# A nanobody on the loops of a RidA family protein

The surface this nanobody covers on its target, a RidA family protein from Pseudomonadota, is made mostly of loops. Nothing here comes from a binding experiment: every structure and effect is a prediction.

Target: MGKRRSIDVEGFSHGANPIPAASRVGNIVMTGGVSGLDPATQTIPPDAAEQCRLMFANLRRILEAAGTSPDDVVKVTVWIRNQKVREVINPQWLAMFPNAASRPARHTLLNENLAGSLLIQCDAMAVITAG

Starting nanobody: QVQLVESGGGLVQAGGSLRLSCAASGSTYRFNEEGWYRQAPGKQRELVATINYDGSTNYADSVKGRFTISRDNAKNTVYLQMNSLKPEDTAVYYCRHEGAGMDGADFYWGQGTQVTVSS

Structure prediction before any mutation:
Amino acid sequence: MGKRRSIDVEGFSHGANPIPAASRVGNIVMTGGVSGLDPATQTIPPDAAEQCRLMFANLRRILEAAGTSPDDVVKVTVWIRNQKVREVINPQWLAMFPNAASRPARHTLLNENLAGSLLIQCDAMAVITAG
Amino acid sequence: QVQLVESGGGLVQAGGSLRLSCAASGSTYRFNEEGWYRQAPGKQRELVATINYDGSTNYADSVKGRFTISRDNAKNTVYLQMNSLKPEDTAVYYCRHEGAGMDGADFYWGQGTQVTVSS
């Protein structure tokens, strides 16, 4: 058996693509793409702020399934379809990472070619530290 | 596995009507967006009409007022009602559905159905 573990979360789907929500090796967790998918309905709401809220909620679920939490996140990369979407990020960012002395790094990038209905998408890296 | 099957194409005289159907199978969840595209000889494939999961619709300018997209969720089928057909509507019509996902979207295409509008 290999040391790498695939992390799956119920309701997080890529259709026929064989992609886990995250992968973990030892203390390192890397998520795949994280979107504003509603896991109960498999739809993406048209509103950017709602997509962003769901995206951060989904990120939390993925981190928890991997055995970690937002406290262990080192970096988040955020992709936005257009610059107006940038304004929806900080309310959710501050809610997840409220301590200014203990926030992950963030890189926010424009990608006009986000797939389908996505206005915003992220990925994250976490490092689990001994308690 | 998701499969889309179009039907309803054919030959029709200008001014006539056709109704295309796209039946979907193999999905346990509804699609985020469903729609129709068309490709005329020598041209790029173009959007005709879409319907979002919430029922909102979008149409290409060239078909507004003549074409209507609708959905029957019980039959898992999307329709394109094409009225007042013109020779320039001649094309292969494809249904395309978007399945939403965490890393992106999956797009499913039907095989296409030929619509030919004669003068």
């Amino acid at each position: 058996m290999g040391k790498r573990r695939s992390i799956d979360v119920e309701g997080f789907s890529h259709g026929a693509n064989p992609i886990p929500a995250a992968s973990r090796v030892g203390n390192i967790v890397m998520t795949g793409g994280v979107s504003g998918l509603d896991p109960a309905t498999q739809t993406i709401p048209p509103d950017a702020a709602e997509q962003c809220r769901l995206m951060f909620a989904n990120l939390r679920r993925i981190l928890e399934a991997a055995g970690t939490s937002p406290d262990d996140v080192v970096k988040v990369t955020v992709w936005i379809r257009n610059q107006k979407v940038r304004e929806v990020i900080n309310p959710q960012w501050l809610a997840m990472f409220p301590n200014a002395a203990s926030r992950p790094a963030r890189h926010t990038l424009l990608n006009e070619n986000l797939a389908g209905s996505l206005l915003i998408q992220c990925d994250a890296m976490a490092v689990i530290t001994a308690g | 596995q998701v499969q889309l099957v179009e039907s309803g194409g054919g030959l029709v005289q200008a001014g006539g009507s056709l109704r295309l159907s796209c039946a979907a199978s193999g999905s346990t969840y509804r699609f985020n967006e469903e729609g129709w595209y068309r490709q005329a000889p020598g041209k790029q494939r173009e959007l005709v009409a879409t319907i979002n999961y919430d029922g909102s619709t979008n149409y290409a300018d060239s078909v507004k007022g003549r074409f209507t997209i609708s959905r029957d969720n019980a039959k898992n089928t999307v329709y394109l009602q094409m009225n007042s057909l013109k020779p320039e509507d001649t094309a292969v019509y494809y249904c395309r559905h978007e399945g939403a996902g965490m890393d992106g979207a999956d797009f499913y295409w039907g095989q296409g159905t030929q619509v030919t509008v004669s003068s």

Numbering runs sequentially along each chain, without an antibody scheme. At the start, the binder's CDR3 lies against target residues F12 to N17, G33 to L37 and A115 to S117, while CDR1 and CDR2 meet the target's Q42 to P46. All substitutions are in the binder, and each mutant is made from, and compared with, the best design so far.

## CDR3 and its neighbouring loops

Q: If we introduce Y108T, should we expect the binder to improve?

A: No, expect a decline. Y108, in CDR3, has no lasting target contact, yet the mutant cannot be placed reliably. Contacts do not explain this; perhaps the ring supports the binder's own loop.

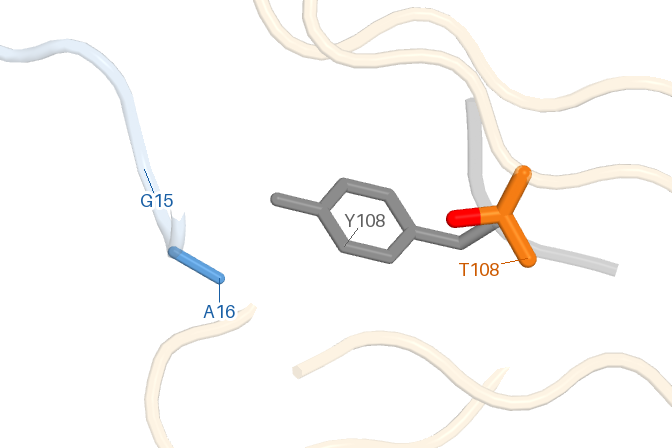
Y108T near target G15 and A16, with the old side chain gray, the new one orange and target residues blue. Each close-up shows one of several predicted models, with close polar atoms joined by dashes; the discussion ignores those that don't recur across predictions.

Q: Is Y53F likely to harm binding?

A: No, it is likely neutral. Y53, in CDR2, rests against target T43, I44, P45 and P46. Phenylalanine keeps the ring, suggesting that the hydroxyl is dispensable, although the mutant's placement is uncertain.

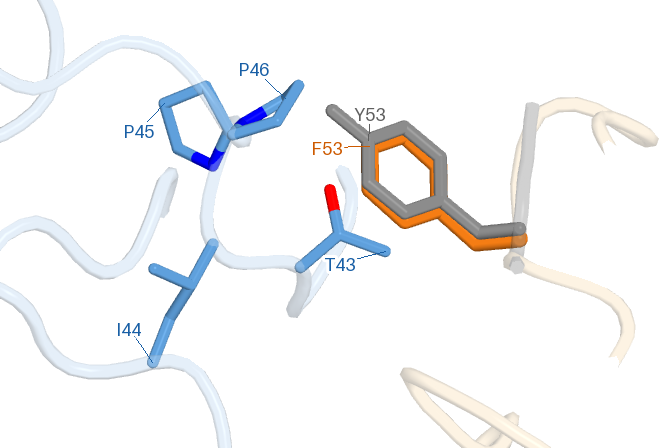
Y53F beside target T43, I44, P45 and P46.

Q: Is binding preserved in Y29N/M102A/A105F?

A: No, predicted binding is reduced. Y29 in CDR1 touches target Q42. In CDR3, A105 meets target A115, and M102 nestles among target F12, H14, V34, L37 and N58. The mutant has no dependable placement. Shortening methionine could empty a largely hydrophobic site, but any of the substitutions may be responsible.

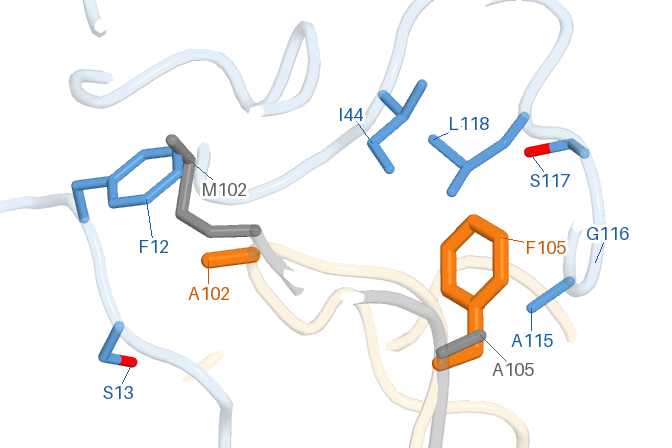
M102A and A105F with target residues including F12, S13 and A115.

Q: Would you estimate that G101F/G104S improves, impairs or maintains binding?

A: It likely improves binding greatly. G101 offers a backbone hydrogen bond to target S35, whereas F101 lays a ring against target S13, H14 and G15. Position 104 stays marginal, grazing target H14, N17 and A115 as serine.

Binder M102 trades its backbone-to-backbone bond with target S35 for side-by-side contact and leaves target N58, while binder Y29 leaves target Q42. The ring's added coverage plausibly outweighs these losses, though neither substitution is tested alone. Both are carried forward.

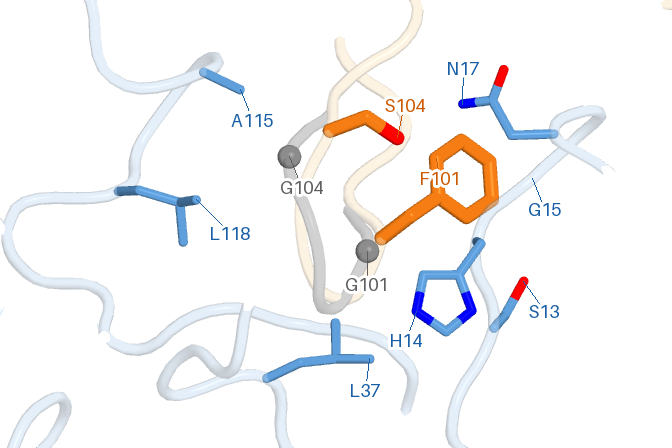
G101F and G104S with target residues including S13, H14, G15 and N17.

Q: Which is predicted to bind more tightly, N52F or the best design so far?

A: Neither; they look equivalent. N52, in CDR2, only brushes target P46, and the larger phenylalanine finds no lasting contact. Asparagine stays.

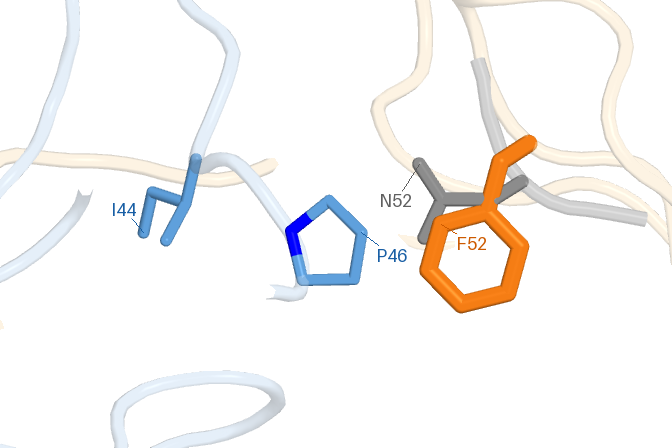
N52F near target I44 and P46.

Q: Does E98L/F101I/D103P compromise predicted binding?

A: Yes, severely. In CDR3, E98 hydrogen-bonds to target S117, F101 covers target S13 to G15, and D103 sits against target G33. The mutant cannot be positioned with confidence. Leucine cannot make glutamate's side-chain bonds, isoleucine lacks the ring, and proline restricts the backbone, so each could contribute.

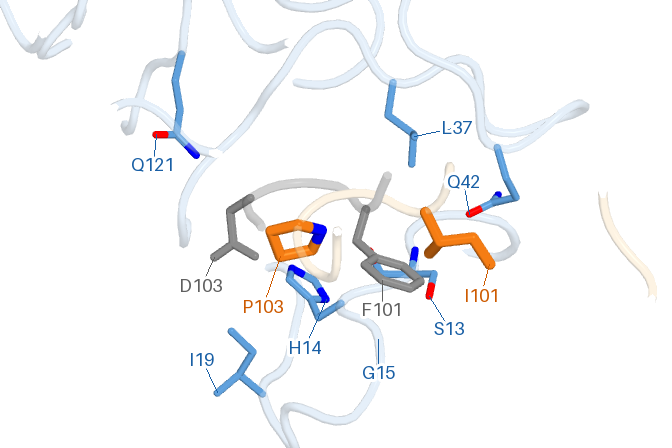
D103P and F101I, overlaid on the earlier design's pose, with target residues including S13, H14, G15 and Q121.

Q: If we introduce A100D/F107N, should we expect an improvement?

A: No, expect a steep decline. Binder A100 touches target I44, and binder F107 grazes target G116. Both CDR3 positions turn polar, and the mutant's placement becomes unreliable. A charge beside isoleucine may be costly, as may losing the ring.

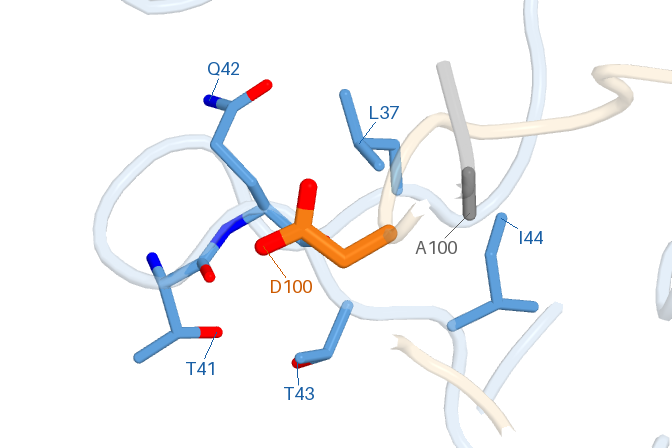
A100D, overlaid on the earlier design's pose, near target L37 and T41 to I44.

## CDR1, CDR2 and the target's P46 loop

Q: Is E33K/N52F/D106E likely to harm binding?

A: No, it is likely beneficial. In CDR1, E33 has no lasting contact, but K33 hydrogen-bonds to target S117, which binder N32 releases. F52 now lies against target P46 and S117, while E106 in CDR3 merely skims target A16. Binder D54 gains target P46, and binder R30 moves from target T43 to Q42.

Since N52F alone changes little, its ring may need these companions to settle against the proline. All three substitutions are carried forward.

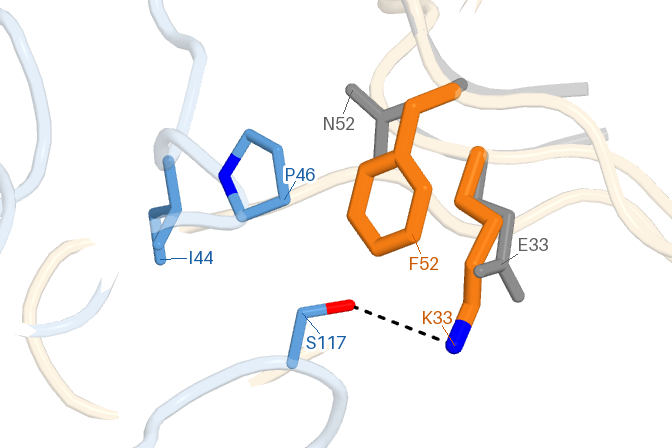
N52F and E33K with target I44, P46 and S117.

Q: Is binding preserved in R30T/F52L/Y53H?

A: Yes, predicted binding is essentially preserved. T30 loses arginine's hydrogen bond to target Q42, L52 keeps target P46 but not S117, and H53 keeps only target T43. This edge seems to tolerate thinner contact, but the mutant is not adopted.

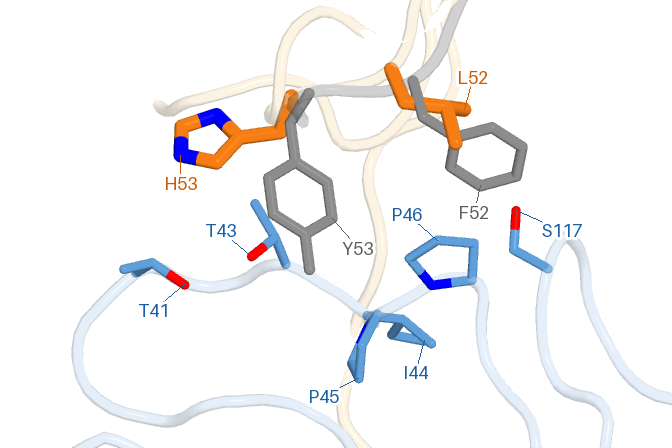
Y53H and F52L with target residues including T43, P46 and S117.

Q: Does R30N/F52N/S104G seem likely to improve, impair or maintain binding?

A: It likely impairs binding badly. N30 touches target Q42 without the hydrogen bond, and N52 gives up target S117 and scarcely reaches P46. G104 remains marginal, though binder M102 regains target N58. Lost hydrophobic cover at 52 or a floppier CDR3 could explain the fall.

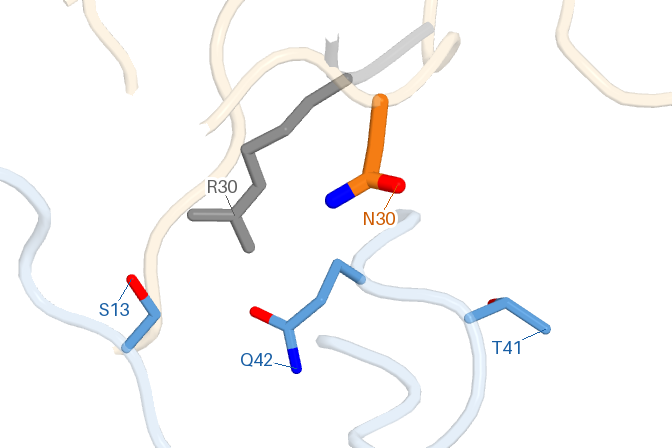
R30N near target S13, T41 and Q42.

Q: Which should we expect to bind more tightly, Y53D or the best design so far?

A: The best design so far. D53 retains target T43 but loses I44 and P45, and binder F52 slips off target S117. Since phenylalanine and histidine appear tolerated at 53, this rather nonpolar patch may prefer a ring to a short, charged side chain.

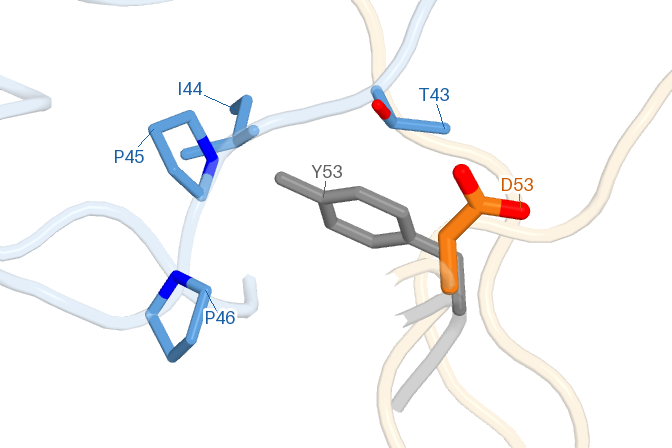
Y53D beside target T43, I44, P45 and P46.

Q: Does F31D/N32R/F101W compromise predicted binding?

A: Yes, severely. In CDR1, F31 grazes target T43 and N32 hydrogen-bonds to the backbone of target I44; F101 covers target S13 to G15. No trustworthy placement emerges for the mutant. The new charges or tryptophan's bulk may fit poorly, but their effects cannot be separated.

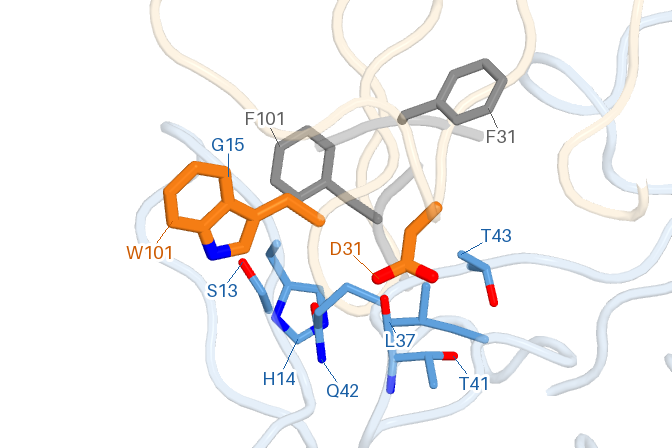
F101W and F31D, overlaid on the earlier design's pose, with target residues including S13, H14, G15 and T43.

Q: If we introduce R30N alone, should we expect an improvement?

A: No, expect no meaningful change, so arginine stays. Its hydrogen bond and contact with target Q42 disappear at little cost. That points to F52N, S104G or the combination as the trouble in R30N/F52N/S104G.

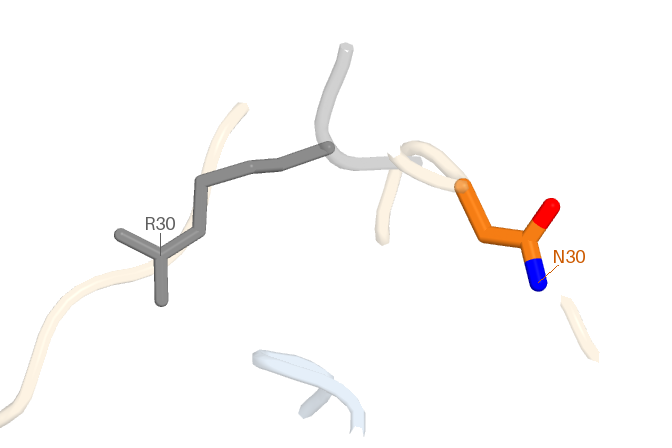
R30N, with the old binder overlaid on the new pose and no target residue close enough to draw.

## Around the rim of the interface

Q: Is S56V likely to harm binding?

A: No, it is likely neutral. In CDR2, valine turns serine's glancing touch on target P46 into fuller contact. Binder F52 and D54 already meet that proline, perhaps leaving little to gain. Serine stays.

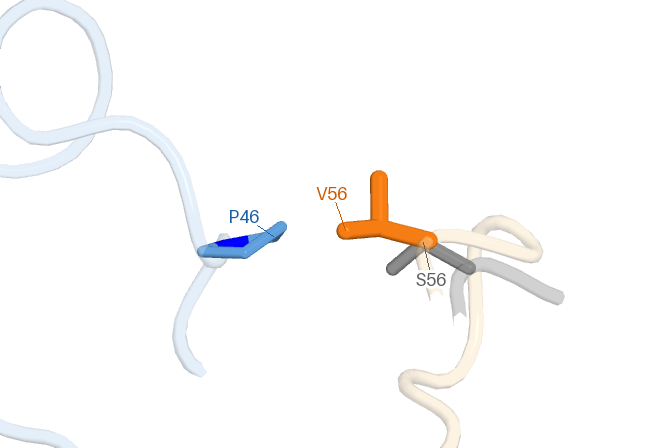
S56V beside target P46.

Q: Is binding preserved in G99L?

A: It is predicted to be preserved and improved. Neither glycine nor leucine at this CDR3 position holds a target contact. Elsewhere, binder Y29 regains target Q42 as binder R30 loses contact there, and binder N32 settles against target I44. Leucine may act indirectly by steadying the loops, and it is carried forward.

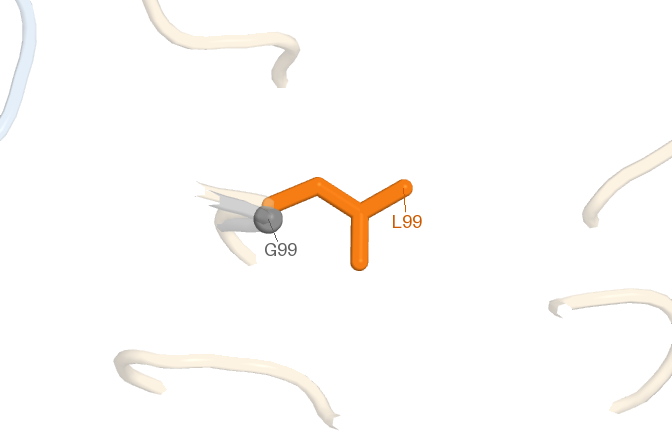
G99L, with no target residue close enough to draw.

Q: Would you estimate that Y29F/F52N improves, impairs or maintains binding?

A: It likely impairs binding badly. Y29 hydrogen-bonds to target S13 and touches Q42, while F52 covers target P46 and S117; neither replacement keeps a lasting contact. The binder shifts, and its Y53, D54 and A105 lose target P45, P46 and A115, respectively. Both mutants containing F52N fall sharply, suggesting that position 52 matters once K33 and E106 are present, though the missing hydroxyl at 29 may share the blame.

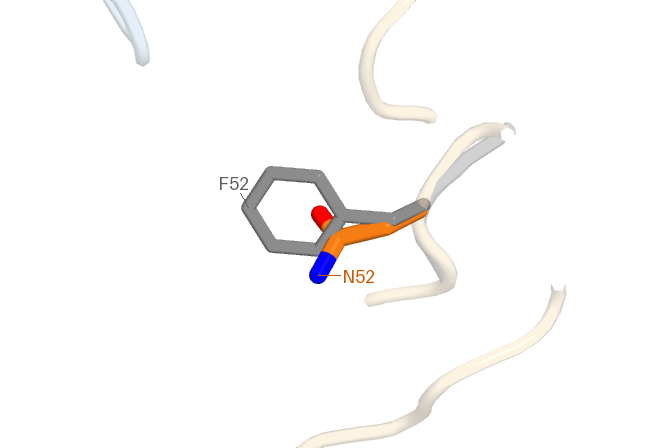
F52N, with the old binder overlaid on the new pose and no target residue close enough to draw.

## What this surface asks of a binder

The best design overall carries E33K/N52F/G99L/G101F/G104S/D106E. It is predicted to bind far better than the start, with moderate confidence in the modelled interface.

Final nanobody: QVQLVESGGGLVQAGGSLRLSCAASGSTYRFNKEGWYRQAPGKQRELVATIFYDGSTNYADSVKGRFTISRDNAKNTVYLQMNSLKPEDTAVYYCRHELAFMDSAEFYWGQGTQVTVSS

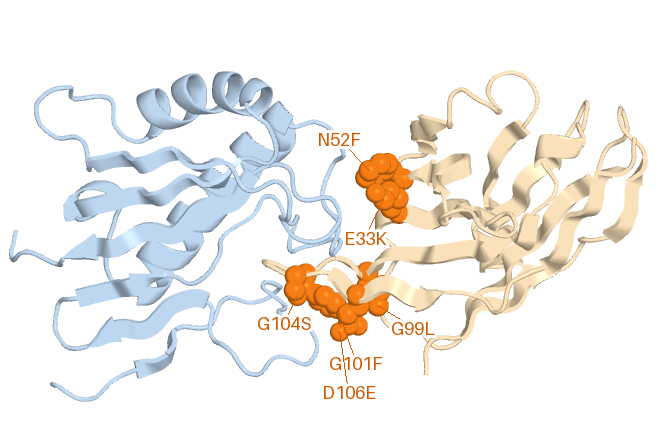
The final complex, with the target pale blue, the binder pale orange and side chains that differ from the start as orange spheres.

The predictions favor a CDR3 with phenylalanine at 101 over target S13 to G15, methionine at 102 among target F12, V34 and L37, and a small nonpolar residue at 100 beside target I44. They also favor leucine at 99 and keeping Y108, although neither holds a target contact.

Hydrogen bonds come from binder E98 and K33 to target S117, from binder N32 to target I44, and from binder Y29 to target S13. The target's T43 to P46 stretch appears to want a hydrophobic side chain at binder position 52, in the company of K33 and E106, and a ring at 53. Binder positions 30 and 56 look permissive.

The predictions argue against aspartate at 53 and against returning 52 to asparagine in this setting. Less certainly, because they appear only in combinations, they discourage shortening M102, replacing F101, putting proline at 103, or adding charge at 31, 32 or 100.